# Reading a minibinder's interface with a bacterial oxidase-domain protein

A tyrosine on a strand stood out at this binding site, with a histidine and a tryptophan nearby in a loop. The target was a bacterial pyridoxamine 5'-phosphate oxidase N-terminal domain-containing protein, and the binder was a three-helix design of 64 residues.

Target sequence: MKNICLGAEKIMIERFGKDTVIALATVEGGVPYVRSVNAYYENGAFYIITYALSNKMRQIENNPIVAISGEWFTAHGNGINLGYFKRAENKLIAEKLKNAFAEWIDNGHNDFDDENTIILCVKLTDGLLLSHGNRYEF

Starting binder: NNYTKEDLKLIAELYVKMEEIFEANPRAEEKFKKKARENFKKVVEEGTAKDVLQFVTGLAIFLL

The two are predicted to dock like this:
Amino acid sequence: MKNICLGAEKIMIERFGKDTVIALATVEGGVPYVRSVNAYYENGAFYIITYALSNKMRQIENNPIVAISGEWFTAHGNGINLGYFKRAENKLIAEKLKNAFAEWIDNGHNDFDDENTIILCVKLTDGLLLSHGNRYEF
Amino acid sequence: NNYTKEDLKLIAELYVKMEEIFEANPRAEEKFKKKARENFKKVVEEGTAKDVLQFVTGLAIFLL
């Protein structure tokens, strides 16, 4: 995978380094599935809070290759289950996600005392970003 | 909360949507679903129709 150049990284942070709704595509048994997720971009990866027993996590367990679509952005990546939101190894990223998702994170649809509340990391492998007439590939 | 007729209709539809989301994710644990139903009721009692929509949207994102 090519490194994301500084110009593209600035745009990625500006667009996606906050609470952003993206489309996440997964594949299971040769069949594509897609849904919207709230995601936070940092350093070549998107982070999502999700349920360990969700449809997307079953599909990713079977095939970690995923695709993402966002504002003038498309990419492939690998989905990595980072485990329970509150595990010690997740402390730094979990705090960033709490800040990014503050508007809705405590509305009751998930349970932060449930070990099935996990962080999904989509580590990007290649992508295309369009901005103000520029084309960034990585 | 003093919901309008339109809000009550929307809330009823959102309850059905929540149960459809649960059916679409058969691996979701019953204790999770039970707690989500309790929280749905709490959001209806304490919030607005917009809050209920946001809650069910969050469930969809979390499970699908």
């Amino acid at each position: 995978m090519k490194n994301i150049c500084l110009g593209a990284e600035k745009i990625m942070i500006e667009r996606f380094g906050k609470d952003t709704v993206i489309a996440l595509a997964t594949v299971e048994g040769g069949v594509p599935y897609v849904r919207s997720v709230n995601a936070y971009y940092e350093n070549g990866a998107f982070y999502i809070i999700t349920y360990a027993l969700s449809n997307k996590m079953r599909q990713i367990e079977n095939n970690p290759i995923v695709a993402i679509s966002g504002e003038w952005f498309t990419a492939h990546g690998n989905g990595i289950n980072l485990g329970y939101f509150k595990r010690a190894e997740n402390k730094l990223i979990a705090e960033k996600l709490k800040n990014a998702f503050a508007e809705w994170i405590d509305n009751g649809h998930n349970d932060f005392d449930d070990e099935n509340t996990i962080i999904l990391c989509v580590k990007l492998t290649d992508g295309l970003l369009l901005s103000h007439g520029n084309r960034y590939e990585f | 909360n003093n919901y309008t007729k339109e809000d009550l209709k929307l809330i009823a539809e959102l309850y059905v949507k929540m149960e459809e989301i649960f059916e679409a994710n058969p691996r979701a644990e019953e204790k999770f679903k039970k707690k989500a139903r309790e929280n749905f009721k709490k959001v209806v009692e304490e919030g607005t129709a917009k809050d209920v929509l946001q809650f069910v949207t969050g469930l969809a994102i979390f499970l699908l």

Every structure and outcome here reflects how a computer model saw the interface, and none was measured at the bench. All edits were to the binder, and each mutant was built on, and compared with, the best design so far.

## The last helix and the first loop

The first mutant combined Gly58Gln and Leu63Phe in helix 3. Gly58 had grazed target His109, while Leu63 lay against target Tyr51 and shared a backbone hydrogen bond with target Asn55. Predicted binding stayed about the same. Gln58 reached target Trp104 and His109, and Phe63 kept the leucine's contacts, so the edits may have been neutral or may have cancelled out.

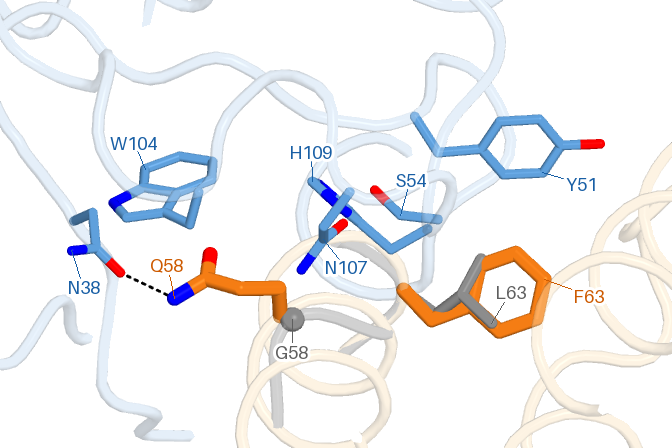
Gly58Gln and Leu63Phe, with old side chains in gray, new ones in orange, and target residues including Tyr51, Trp104 and His109 in blue. In every panel, a dashed line is a polar contact in that particular model; the text goes by what most predictions agree on, which may be fewer bonds.

Asn25Arg and Pro26Ile changed the loop after helix 1, where Asn25 had rested on target Ser54 and Asn55, and Pro26 had brushed the latter. The modelled interaction got weaker. Neither new residue made much contact, and binder Ala24 and Arg27 lost hydrogen bonds to the target. Removing the rigid proline may have loosened the loop, though that edit was never tested alone.

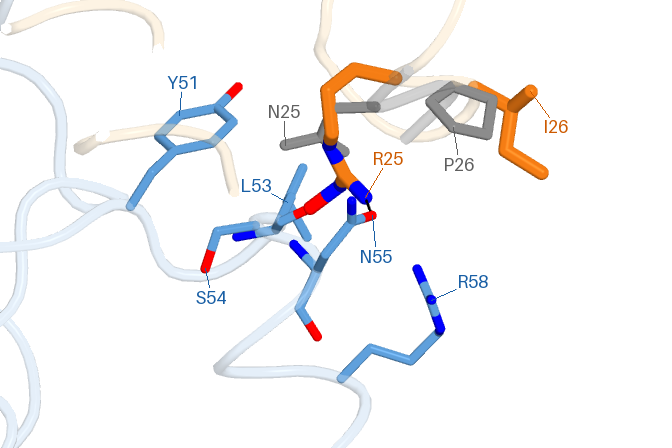
Asn25Arg and Pro26Ile beside target Leu53, Ser54 and Asn55.

Next came Glu29Ile, Phe32Asn and Leu63Ser. All the old residues had met target Tyr51, Glu29 through a backbone hydrogen bond and the others through packing. This was a poorer predicted binder. Asn32 hydrogen-bonded to target Tyr51 and Asp114, but Ile29 made only glancing contacts and Ser63 left the tyrosine. The new polar bonds apparently could not replace nonpolar cover around the ring.

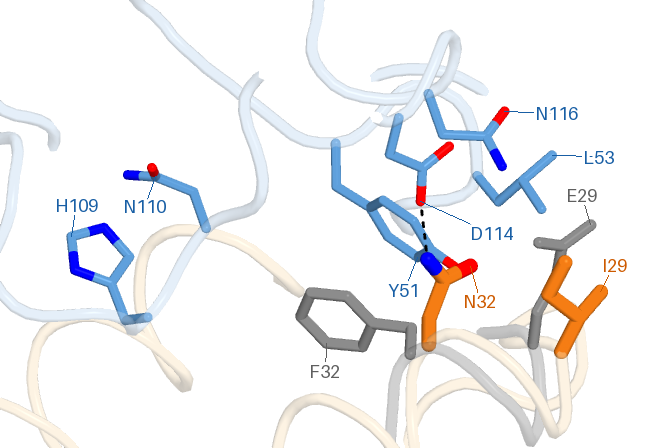
Glu29Ile and Phe32Asn near target Tyr51, Leu53 and Asp114.

Arg27Ala removed a loop side chain that had hydrogen-bonded to the backbone of target Leu53 and Ser54 and leaned on target Arg58. The modelled interaction hardly changed. Ala27 only skimmed Leu53, so relief from repulsion between the arginines may have offset the lost bonds.

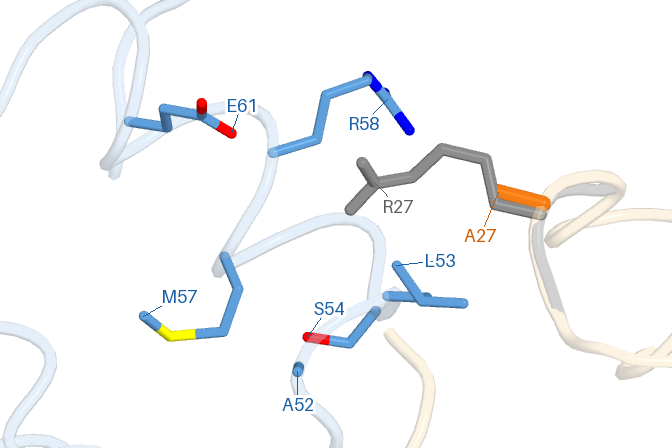
Arg27Ala facing target Leu53, Ser54 and Arg58.

## Helix 3 and the target's histidine loop

Gly58Gln was then tried alone, replacing the glycine that sat just within reach of target His109. It gave a better predicted binder and was carried forward. The glutamine packed against target Trp104 and His109 and hydrogen-bonded to target Asn38, probably filling empty space while also suiting a helix better than glycine. By comparison, Leu63Phe seemed to have masked this gain in the first mutant.

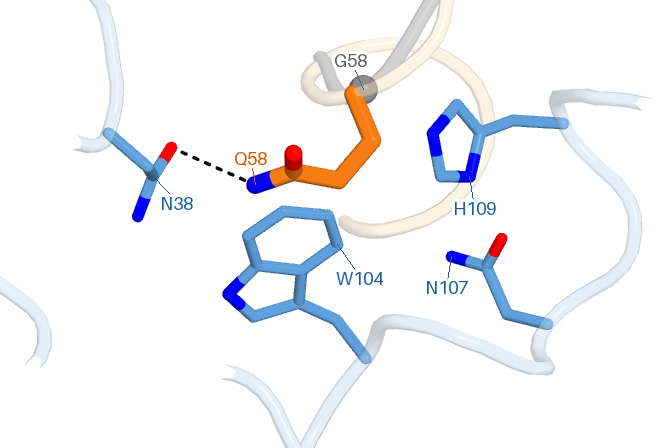
Gly58Gln among target Asn38, Trp104 and His109.

Asn25Arg, Ala28Val and Gln58Arg followed. Asn25 had been hydrogen-bonded to target Asn55, Ala28 had lightly touched target Tyr51 and Leu53, and Gln58 had held the contacts just described. Predicted binding was essentially level. Binder Arg58 preserved the glutamine's contacts and Val28 settled on Tyr51, but Arg25 lost its hold and neighboring loop hydrogen bonds disappeared. Gains and losses plausibly balanced.

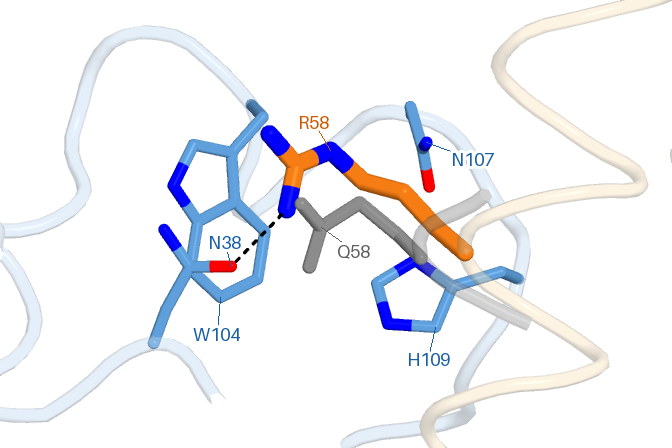
Gln58Arg with target Asn38, Trp104 and His109.

Phe55Tyr and Gln58Thr altered the ring lying across target Asn107, Gly108 and His109, along with the glutamine bonded to target Asn38. The result was a weaker modelled interaction. Tyr55 covered the same stretch, whereas Thr58 bonded to Asn107 instead of Asn38. Threonine's shorter reach or the tyrosine's added hydroxyl could have been responsible.

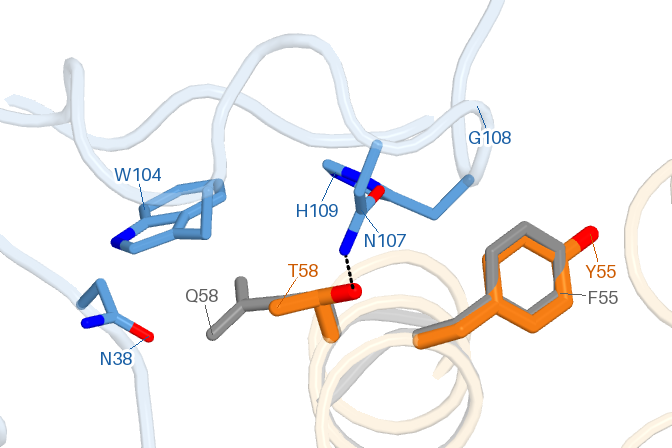
Phe55Tyr and Gln58Thr near target Asn38, Asn107 and His109.

Phe55Asn, on its own, took that ring away from target Asn107, Gly108 and His109. The mutant was a poorer predicted binder. Although the asparagine hydrogen-bonded to His109, the ring's packing was gone, and binder Gln54 and Gln58 came off target Trp104. The phenylalanine probably helped seat this whole face of the helix.

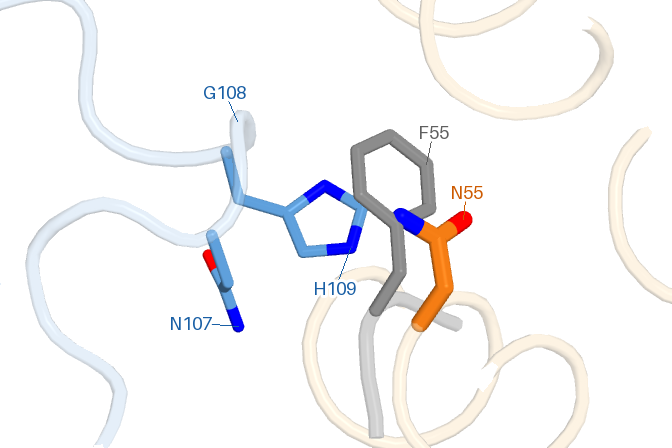
Phe55Asn beside target Asn107, Gly108 and His109.

Arg27Lys, Phe55Ile and Leu59Phe were made together. Arg27 had bonded to the target backbone from Ala52 to Ser54, and Phe55 and Leu59 had both pressed on target His109. The modelled interaction became far weaker. Lys27 lost those bonds, Ile55 no longer reached target Asn107, and Phe59 stayed on His109. Binder Gln58 also lost target Asn38 and Trp104, suggesting that the loop and helix 3 were disturbed at once.

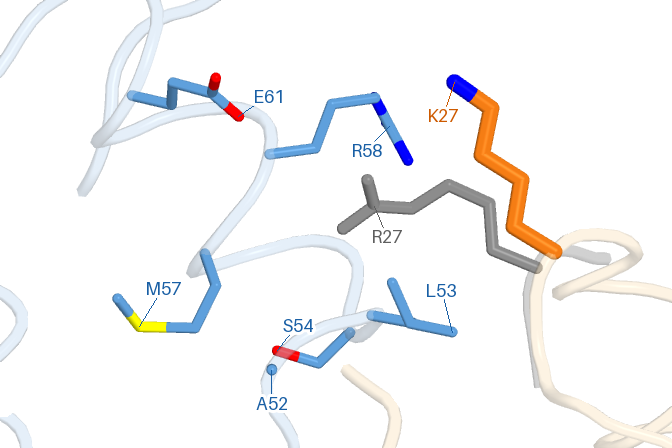
Arg27Lys alongside target Ala52, Leu53 and Ser54.

## The binder's C-terminal end and its neighbors

Leu59Glu and Leu63Gln put polar groups where leucines had lain against target His109 and Tyr51, respectively. Predicted binding weakened. Both contacts survived and Glu59 added a hydrogen bond to His109, but binder Lys35 and Asn39 lost their packing on target Asp111 and Gly108. Partly burying polar side chains may have cost more than the new bond returned.

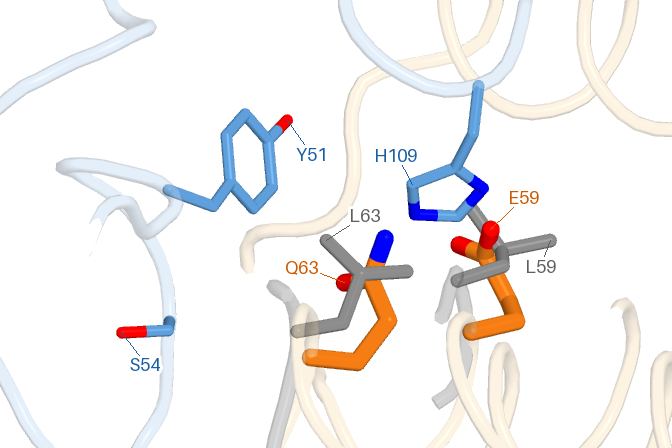
Leu59Glu and Leu63Gln with target Tyr51 and His109.

Another mutant carried Lys35Glu, Gln54Ile and Phe62Ile. Lys35, in helix 2, had formed a salt bridge with target Asp111, Gln54 had touched target Trp104, and Phe62 had nestled among target Ile49, Thr50, Tyr51, His109, Asn110 and Thr117. It was a far poorer predicted binder. Ile62 packed only against Tyr51, Ile54 made no lasting contact, and Glu35 faced a like charge. An underfilled pocket and repulsion were both likely contributors.

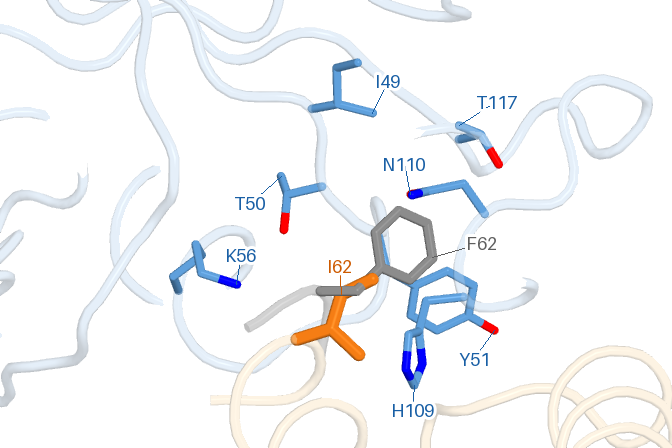
Phe62Ile among target Ile49, Tyr51, His109 and Thr117.

Glu29Gln, Phe55Arg and Leu63Lys changed residues that had contacted target Leu53, His109 and Tyr51, respectively. The modelled interaction was much weaker. The binder could not be placed reliably, so there were no contacts to interpret. Putting positive charges at formerly hydrophobic positions was one possible cause.

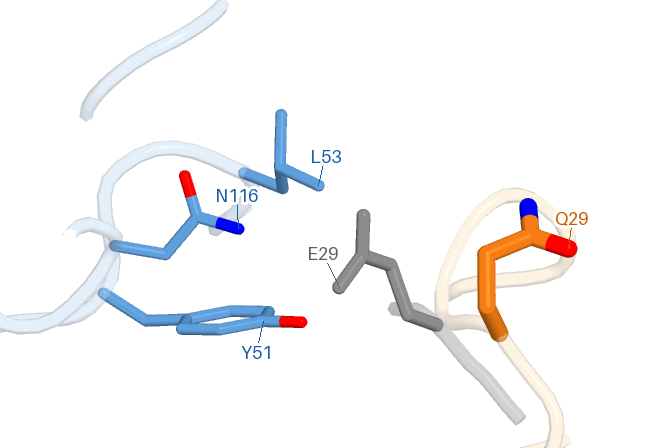
Glu29Gln near target Tyr51, Leu53 and Asn116, with the mutant overlaid on the earlier design's pose.

Lys5Gly, Ala36Ile and Leu64Tyr spanned the binder. Lys5 in helix 1 and Ala36 in helix 2 had made no consistent target contact, while terminal Leu64 had used its backbone to bond with target Arg35 and Lys56. The modelled interaction got stronger, and all three edits were kept. Ile36 reached target His109 and Asn110, and Tyr64 added packing against Arg35, although binder Lys35 lost its salt bridge. Gly5 stayed clear of the target, so the larger side chains were the likelier source of the gain.

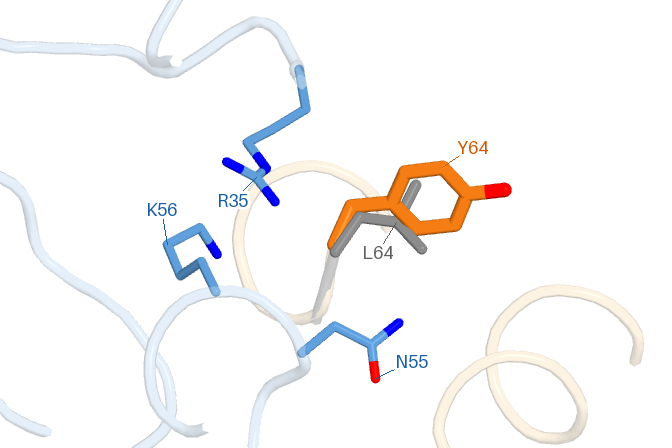
Leu64Tyr next to target Arg35, Asn55 and Lys56.

## Around the target's tyrosine

Asn25Val and Ala28Val edited loop residues that, in the best design so far, made only faint contact: Asn25 with target Ser54 and Asn55, and Ala28 with target Tyr51. The pair made a better predicted binder and was carried forward. Both valines packed against those same partners, and binder Arg27 gained a hydrogen bond to the backbone of target Ala52. Compact nonpolar groups seemed to fill small gaps without displacing the loop.

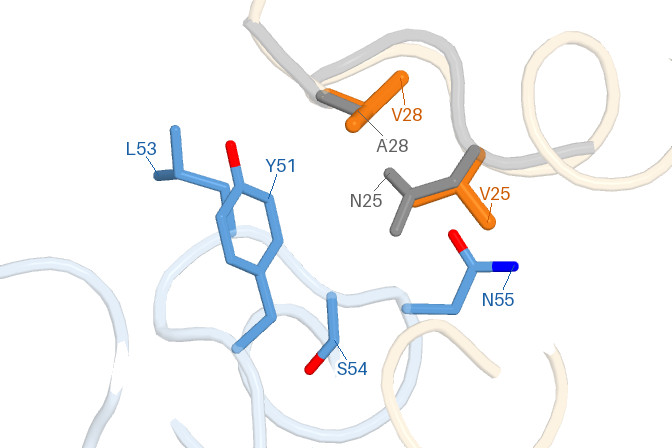
Asn25Val and Ala28Val beside target Tyr51, Ser54 and Asn55.

Val43Thr and Phe62His changed a helix 2 residue at the fringe of target Asn107 and the ring in the pocket beside target Tyr51. Predicted binding held roughly steady, and the edits were not kept. Thr43 remained peripheral. His62 lost target Ile49 and Thr117 but retained the other pocket contacts and the backbone hydrogen bonds, suggesting that a flat ring fitted here better than branched isoleucine had.

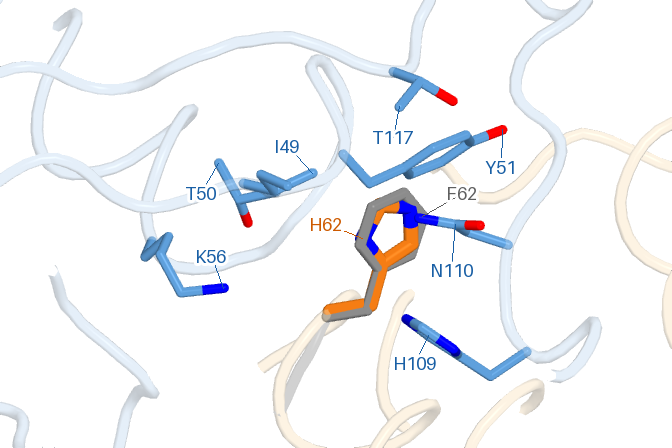
Phe62His among target Thr50, Tyr51, His109 and Asn110.

Arg27Gly, Val28Ile and Glu29Pro rewrote consecutive loop positions. Arg27 had by now added a salt bridge with target Glu61 to its hydrogen bonds, Val28 lay on target Tyr51, and Glu29 bonded to target Tyr51 and Asn116. A poorer predicted binder resulted. Ile28 and Pro29 both packed against Tyr51, but those polar links vanished. Since alanine had earlier been tolerated at position 27, a change in loop shape from glycine and proline may have mattered more than losing the arginine.

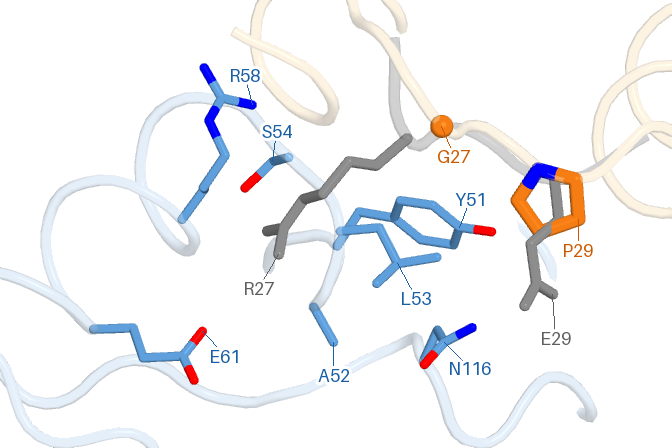
Arg27Gly and Glu29Pro near target Tyr51, Leu53, Glu61 and Asn116.

Phe32Val and Ile61Val shortened side chains in helices 2 and 3. Phe32 had touched target Tyr51 and Asn110, and Ile61 had rested on target Val37. The modelled interaction weakened. Val61 kept the isoleucine's contacts, but Val32 lost Asn110, and binder Ile36 came away from target His109 and Asn110. That pointed toward the missing ring, although the edits were not separated.

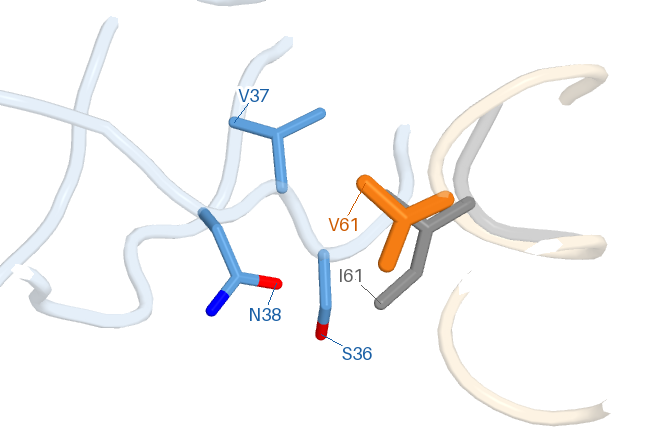
Ile61Val beside target Ser36, Val37 and Asn38.

## What this target wants from a binder

The best design overall carried Lys5Gly, Asn25Val, Ala28Val, Ala36Ile, Gly58Gln and Leu64Tyr. It was a far better predicted binder than the start, with a confidently modelled interface.

Its sequence: NNYTGEDLKLIAELYVKMEEIFEAVPRVEEKFKKKIRENFKKVVEEGTAKDVLQFVTQLAIFLY

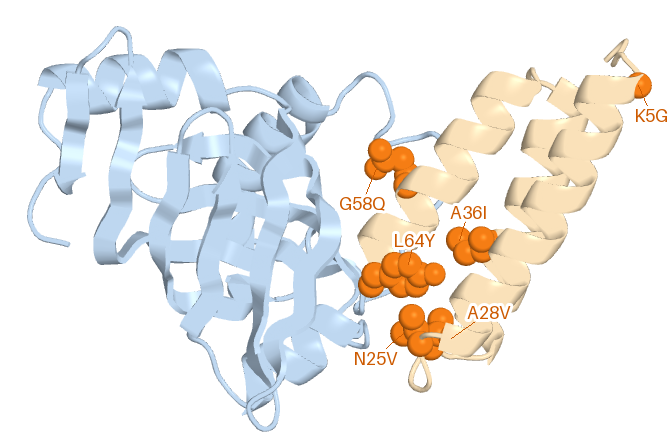
The whole final complex, with the target in pale blue, the binder in pale orange and side chains that differ from the start as orange spheres.

The predictions favored nonpolar cover around target Tyr51, supplied by binder Val28, Phe32 and Leu63, and a flat ring at binder position 62 in the adjoining pocket. Along the target's His109 loop, they favored binder Phe55, Leu59 and Ile36, with a long polar side chain at position 58 to reach target Asn38. At the edges, binder Val25 and Tyr64 added packing, though each arrived with other edits. Binder Arg27 looked well connected, yet was replaceable by alanine in the starting design.

The predictions argued against removing the ring at binder position 55. Less directly, because the edits came in combinations, they also disfavored losing the rings at 32 and 62, making 59 and 63 polar, placing an acid opposite target Asp111, and adding or removing proline in the first loop. Extra hydrogen bonds generally failed to make up for lost packing.